Nanobody variants against Cgi121

The target is the EKC/KEOPS complex subunit Cgi121 from Schizosaccharomyces pombe: MILPLFPETQVHVFVYENVSNCAAIHEQLISQNPIYDYAFLDAATILYKKQVYSAIIRALEDRRDEQMKTKTIHSEVILSLSPKTEISSAFRQFSMTKKSKNIVVVKIDSKLTEEEEFERLDKLVEGNRVEFSDEELQKLIDFKVLKKNYKLDPSTLENPLASILSSIALRGYS

The starting nanobody, numbered sequentially rather than by an antibody scheme: DVQLVESGGGLVQAGGSLRLSCAASGFTFIVYAMYWGRQAPGKGREWVSGITYRGNSTLYASSVKGRFTISRDNAKNTLYLQMNNLKPEDTALYYCAAGIFPLTTDFSTYDYWGQGTQVTVSS

Predicted structure:
Amino acid sequence: MILPLFPETQVHVFVYENVSNCAAIHEQLISQNPIYDYAFLDAATILYKKQVYSAIIRALEDRRDEQMKTKTIHSEVILSLSPKTEISSAFRQFSMTKKSKNIVVVKIDSKLTEEEEFERLDKLVEGNRVEFSDEELQKLIDFKVLKKNYKLDPSTLENPLASILSSIALRGYS
Amino acid sequence: DVQLVESGGGLVQAGGSLRLSCAASGFTFIVYAMYWGRQAPGKGREWVSGITYRGNSTLYASSVKGRFTISRDNAKNTLYLQMNNLKPEDTALYYCAAGIFPLTTDFSTYDYWGQGTQVTVSS
């Protein structure tokens, strides 16, 4: 996918359900293995495509403006999902863990087509790929986790998208 | 009630300048990407410019790049379009729009629309 503001930056997003090897992937991420240079998100924290794209866009804006807080663009995506500025909190709340079952995987600055990137990623992830769509994401979300991460109250739970995107947009400015 | 109200249109000679405003109410302005579009008589809508919710990224149609400047004031819930070096082909009804998904030129994804303000550029 090409974002209009970043026409030279190719982005791919993949969703996997029933992942059996999150612990092994987590070990590789800790080891900083360059083959695993993706953002691995816990799908229990992601309700909307727009949530992921808004975090990607913010991470890319912060890179362009030399305001990144983390070492890589993929770690910056994880931070950008958070309503708060603390890096360790963002990773605890949104990153895939050893116990995750469903994941969202983001590749930024890809030199590959979506199909080629999928072929590489599929060698790393033991699970079932599903469509990156709001319909599939809704099946994988944990609403208790979402409510806690974004401090949603009963009045915002009916239409949480605006509240979530506001949290992403206003981090560090309110 | 969501409202987008454009102002600042009028008649101007070629080479002149105008500044359009779009006052927004009834929604949380800061979380919306904002856009300008235009429609000349007998033509379809033309995408003109867009700005992200923090105002730190902008995008322009090639026909206006370098002449038009989009900006926003999030404290005043107001969107602006500074139009310089106006040409007769810039004559159109100019309208603002809001979309919660940033960085799109696809009109079908926009949530709110203004009624428009007429800009007429005489030769």

All structures and binding effects described here are computed predictions, and none has been measured.

Binder Leu103, in CDR3, rests against target Leu5. What does valine in place of Leu103 do?

Prediction: Binding is expected to stay about the same, and the starting design remains the current lead. Valine still reaches target Leu5, which may be why a shorter side chain is tolerated.

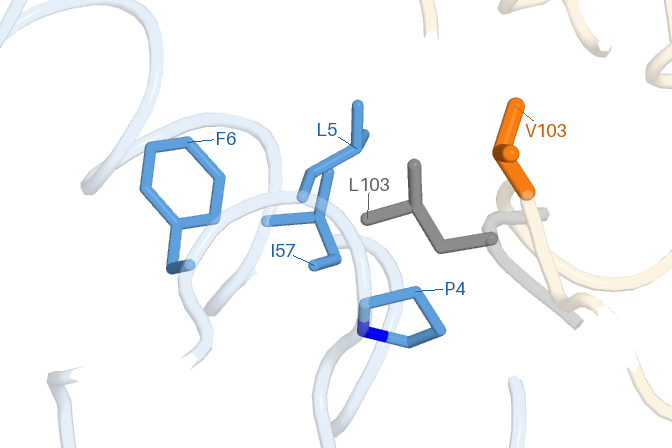
Valine (orange) in place of binder Leu103 (gray), with target Pro4, Leu5, Phe6 and Ile57 in blue. In every panel, a dashed line is a polar contact in that particular model; the text counts only contacts that most of the models share.

In CDR2, binder Tyr53 touches target Ala169. Binder Arg54 forms salt bridges with target Glu61 and Asp62, lies against and hydrogen-bonds to target Tyr173, and sits near target Arg58. What follows from leucine in place of Tyr53 and tyrosine in place of Arg54?

Prediction: This variant is predicted to bind worse. It cannot be placed reliably on the target, so its contacts are unknown. Losing the charge that paired with two acids is a plausible cause, though either mutation could be responsible.

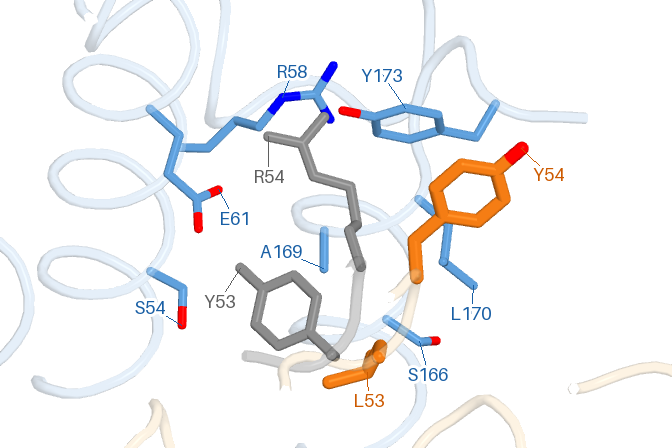
Leucine and tyrosine in place of binder Tyr53 and Arg54, with target Arg58, Glu61, Ala169 and Tyr173.

What about tryptophan in place of the salt-bridging Arg54, together with isoleucine in place of Leu103, beside target Leu5?

Prediction: Worse binding is predicted, with no dependable binding geometry. Since valine is tolerated at binder position 103, suspicion falls mainly on the loss of arginine.

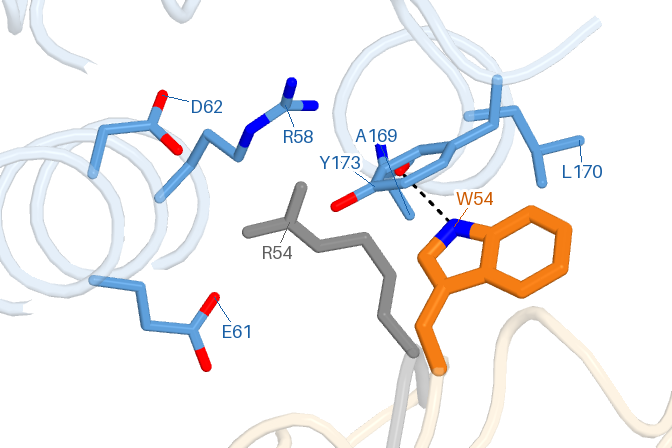
Tryptophan in place of binder Arg54, with target Arg58, Glu61, Asp62 and Tyr173.

Binder Ile30, in CDR1, contacts target Leu170, while binder Leu103 meets target Leu5. How does a variant fare with asparagine in place of Ile30 and phenylalanine in place of Leu103?

Prediction: It is predicted to bind slightly better and becomes the current lead. Asn30 only grazes target Leu170, but Phe103 covers target Pro4 as well as Leu5, and neighbouring binder Pro102 gains contact with target Lys50 and Tyr53. The broad ring may suit this nonpolar loop, although its effect is not isolated.

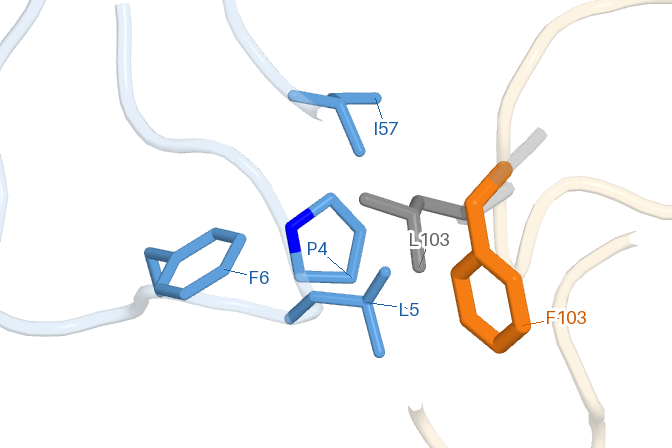
Phenylalanine in place of binder Leu103, with target Pro4, Leu5, Phe6 and Ile57.

With that ring lying on target Pro4 and Leu5, what is the effect of methionine in place of Phe103?

Prediction: The variant is predicted to bind far worse, and its position on the target is uncertain. Leucine and valine both serve here, so losing the ring is not explanation enough. Perhaps a flexible, unbranched chain supports CDR3 poorly.

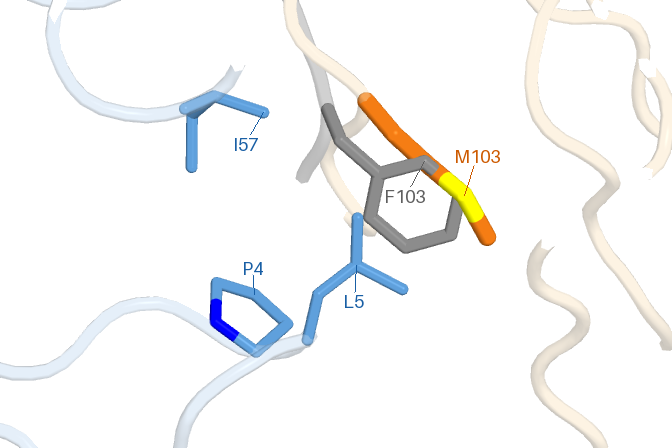
Methionine in place of binder Phe103, with target Pro4, Leu5 and Ile57.

Binder Val31 touches target Ser166. Binder Ser57 touches target Leu5 and hydrogen-bonds to target Glu61 and Arg64. What happens with isoleucine in place of Val31 and tyrosine in place of Ser57?

Prediction: Modelled binding is far worse, leaving no trustworthy contacts to inspect. Both side chains grow, so either may crowd the interface, and tyrosine is unlikely to reproduce serine's close hydrogen bonds.

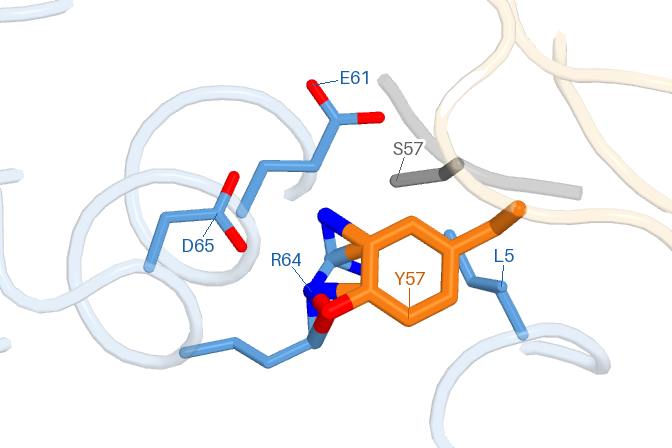
Tyrosine in place of binder Ser57, with target Leu5, Glu61, Arg64 and Asp65.

In the current lead, binder Arg54 pairs with target Glu61 and Asp62 and lies against target Arg58 and Tyr173. What does aspartate in place of Arg54 do?

Prediction: This variant is predicted to bind far worse and has no well-defined placement. A negative charge would probably be repelled by the two target acids, outweighing any attraction to target Arg58.

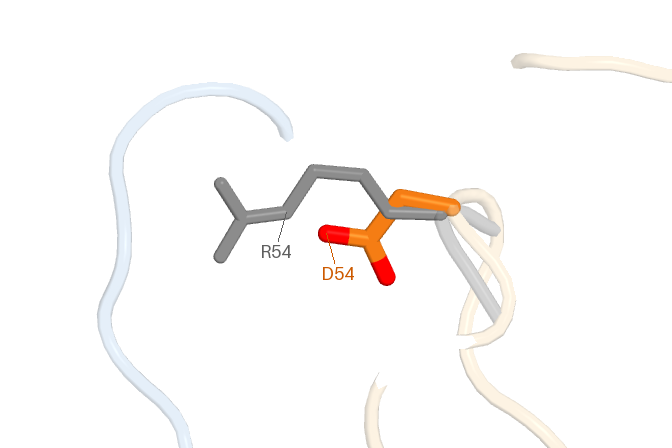
Aspartate in place of binder Arg54, with the earlier binder superimposed on the new model.

And lysine in place of Arg54, facing the same target residues?

Prediction: Lysine too is predicted to bind far worse, again without a reliable complex. Positive charge alone seems insufficient. Arginine's flat guanidinium group can donate hydrogen bonds in several directions while resting on target Tyr173, which lysine may be unable to match.

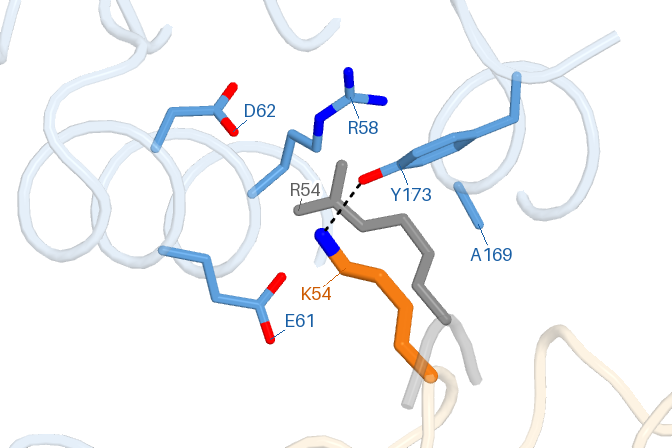
Lysine in place of binder Arg54, with target Arg58, Glu61, Asp62 and Tyr173.

Binder Val31 contacts target Ser166, binder Asn56 makes a backbone hydrogen bond to target Arg64, and binder Thr109 has no consistent partner. What comes of alanine in place of Val31, arginine in place of Asn56 and aspartate in place of Thr109?

Prediction: The combination is predicted to bind far better and becomes the current lead. Arg56 keeps the backbone bond, forms salt bridges with target Glu61, Asp62 and Asp65, and hydrogen-bonds to target Gln67, while binder Arg54 gives up its bridge to Glu61. Asp109 pairs with target Lys50, and Ala31 fits against target Ser166 and Leu170. Improved charge matching probably contributes, but no single mutation can take the credit.

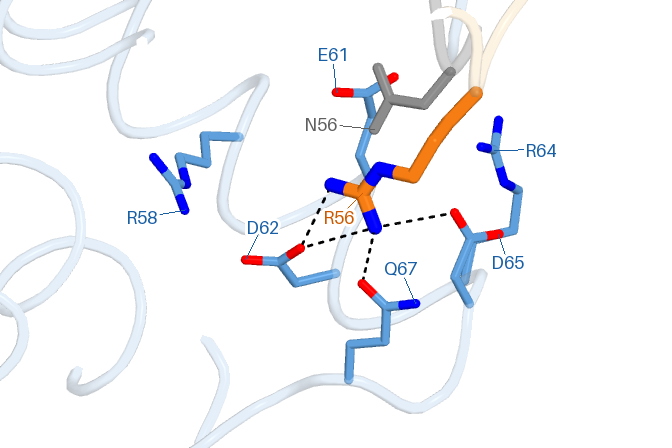
Arginine in place of binder Asn56, with target Glu61, Asp62, Asp65 and Gln67.

Binder Arg56 now engages that acidic patch and target Gln67. How does glutamine in place of Arg56 compare?

Prediction: It is predicted to bind worse. Glutamine hydrogen-bonds to target Glu61 and retains the backbone bond to target Arg64, but the salt bridges and the link to Gln67 disappear. This suggests that the patch favors a long, positively charged side chain.

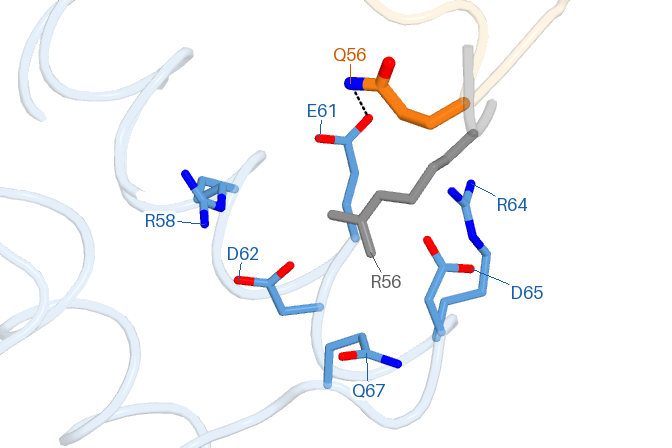
Glutamine in place of binder Arg56, with target Glu61, Asp62, Arg64, Asp65 and Gln67.

Binder Tyr53 still rests on target Ala169. What does phenylalanine in place of Tyr53 change?

Prediction: Without the hydroxyl, the nanobody is predicted to bind worse. The ring touches target Leu170 and Tyr173 as well as Ala169, so its own contacts do not explain the decline. Binder Arg56 loses its salt bridge with target Glu61 and approaches the like-charged target Arg58, which may matter.

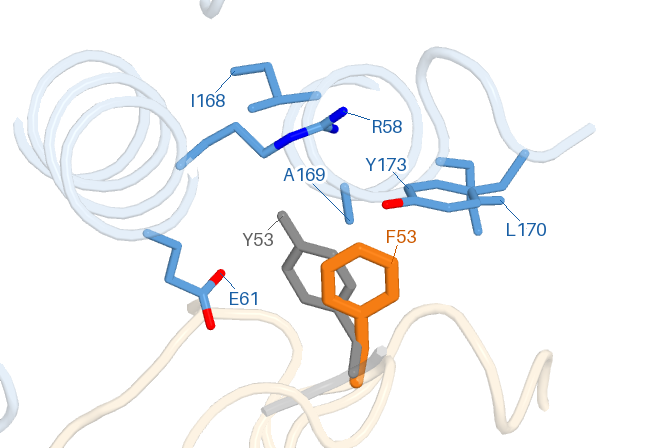
Phenylalanine in place of binder Tyr53, with target Arg58, Ala169, Leu170 and Tyr173.

At the same site beside target Ala169, what about tryptophan in place of Tyr53?

Prediction: Better binding is predicted, making this the current lead. Trp53 keeps the contact with target Ala169 and extends to target Arg58. Binder Asn30 settles against target Leu170, though binder Phe103 leaves target Pro4. The larger ring plausibly spans the gap between two target helices better than tyrosine or phenylalanine does.

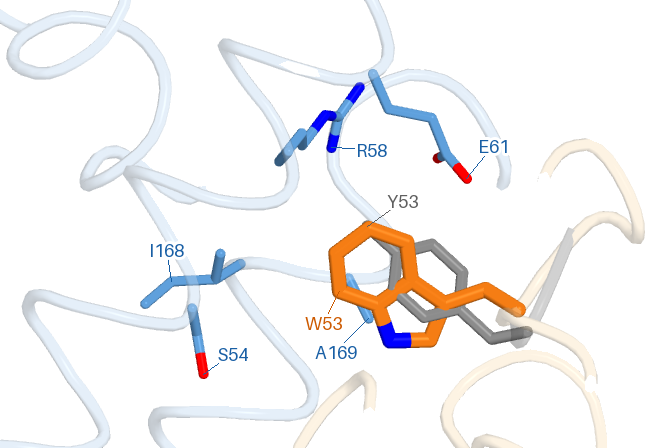
Tryptophan in place of binder Tyr53, with target Ser54, Arg58, Glu61 and Ala169.

Binder Trp53 touches target Arg58 and Ala169, and binder Arg56 pairs with target Asp62 and Asp65. What results from methionine in place of Trp53 and asparagine in place of Arg56?

Prediction: The variant is predicted to bind worse. Met53 reaches only target Ala169, while Asn56 hydrogen-bonds to target Glu61 and Arg64 but forms no salt bridges. Either loss could account for the result.

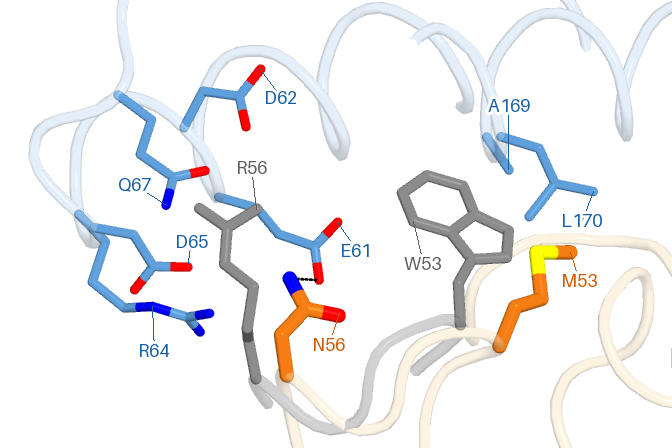
Methionine and asparagine in place of binder Trp53 and Arg56, with target Glu61, Asp62, Asp65 and Ala169.

Binder Arg56 faces the acidic patch, binder Thr58 brushes target Leu5, and binder Phe101 nestles among target Lys50, Tyr53, Ile57 and Leu165. What happens with glutamine in place of Arg56, leucine in place of Thr58 and tryptophan in place of Phe101?

Prediction: Computed binding is far worse, so the current lead stands. Gln56 loses the salt bridges, and Leu58 remains peripheral. Trp101 shifts toward target Ser54, Ile57 and Glu61, hydrogen-bonding to Ser54. Glutamine alone carried a cost in an earlier lead, and leaving phenylalanine's largely nonpolar site may add to it.

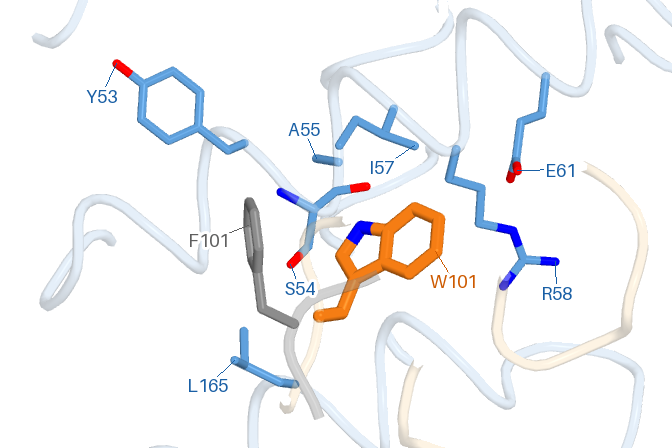
Tryptophan in place of binder Phe101, with target Tyr53, Ser54, Ile57, Glu61 and Leu165.

The best design overall carries Asn30, Ala31, Trp53, Arg56, Phe103 and Asp109, and is predicted to bind far better than the start, with a confidently modelled interface: DVQLVESGGGLVQAGGSLRLSCAASGFTFNAYAMYWGRQAPGKGREWVSGITWRGRSTLYASSVKGRFTISRDNAKNTLYLQMNNLKPEDTALYYCAAGIFPFTTDFSDYDYWGQGTQVTVSS

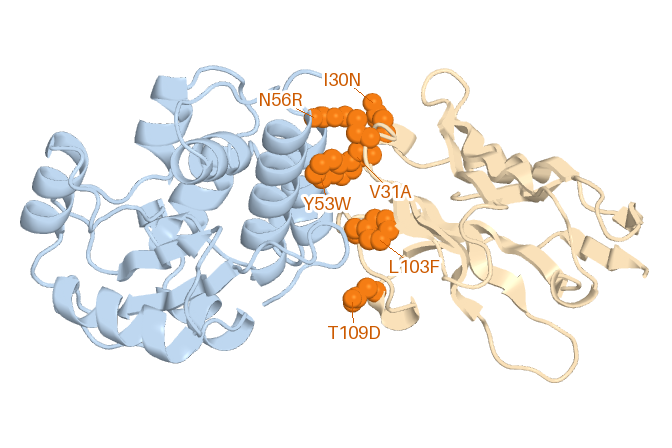
The final complex, with the target pale blue, the binder pale orange and the mutated side chains as orange spheres.

Against this target, the predictions favor a CDR2 with two arginines. Binder Arg56 serves the acidic patch of target Glu61, Asp62 and Asp65, while binder Arg54 ends up against target Tyr173 and bonded to the backbone of Ala169. Beside them, tryptophan at binder position 53 spans target Arg58 and Ala169, and the small polar binder residues Thr52 and Ser57 hydrogen-bond to target Glu61.

In CDR3, the favored design sets nonpolar Ile100, Phe101 and Pro102 on the helical surface around target Ile57 and Leu165, and Phe103 on target Leu5. A small residue at binder position 31 and an acid at 109, opposite target Lys50, are supported only as part of a combination. The predictions argue against replacing binder Arg54, even with lysine, and against a neutral amide at 56, phenylalanine at 53 or methionine at 103. Less certainly, they also disfavor added bulk at binder positions 31, 57 and 101.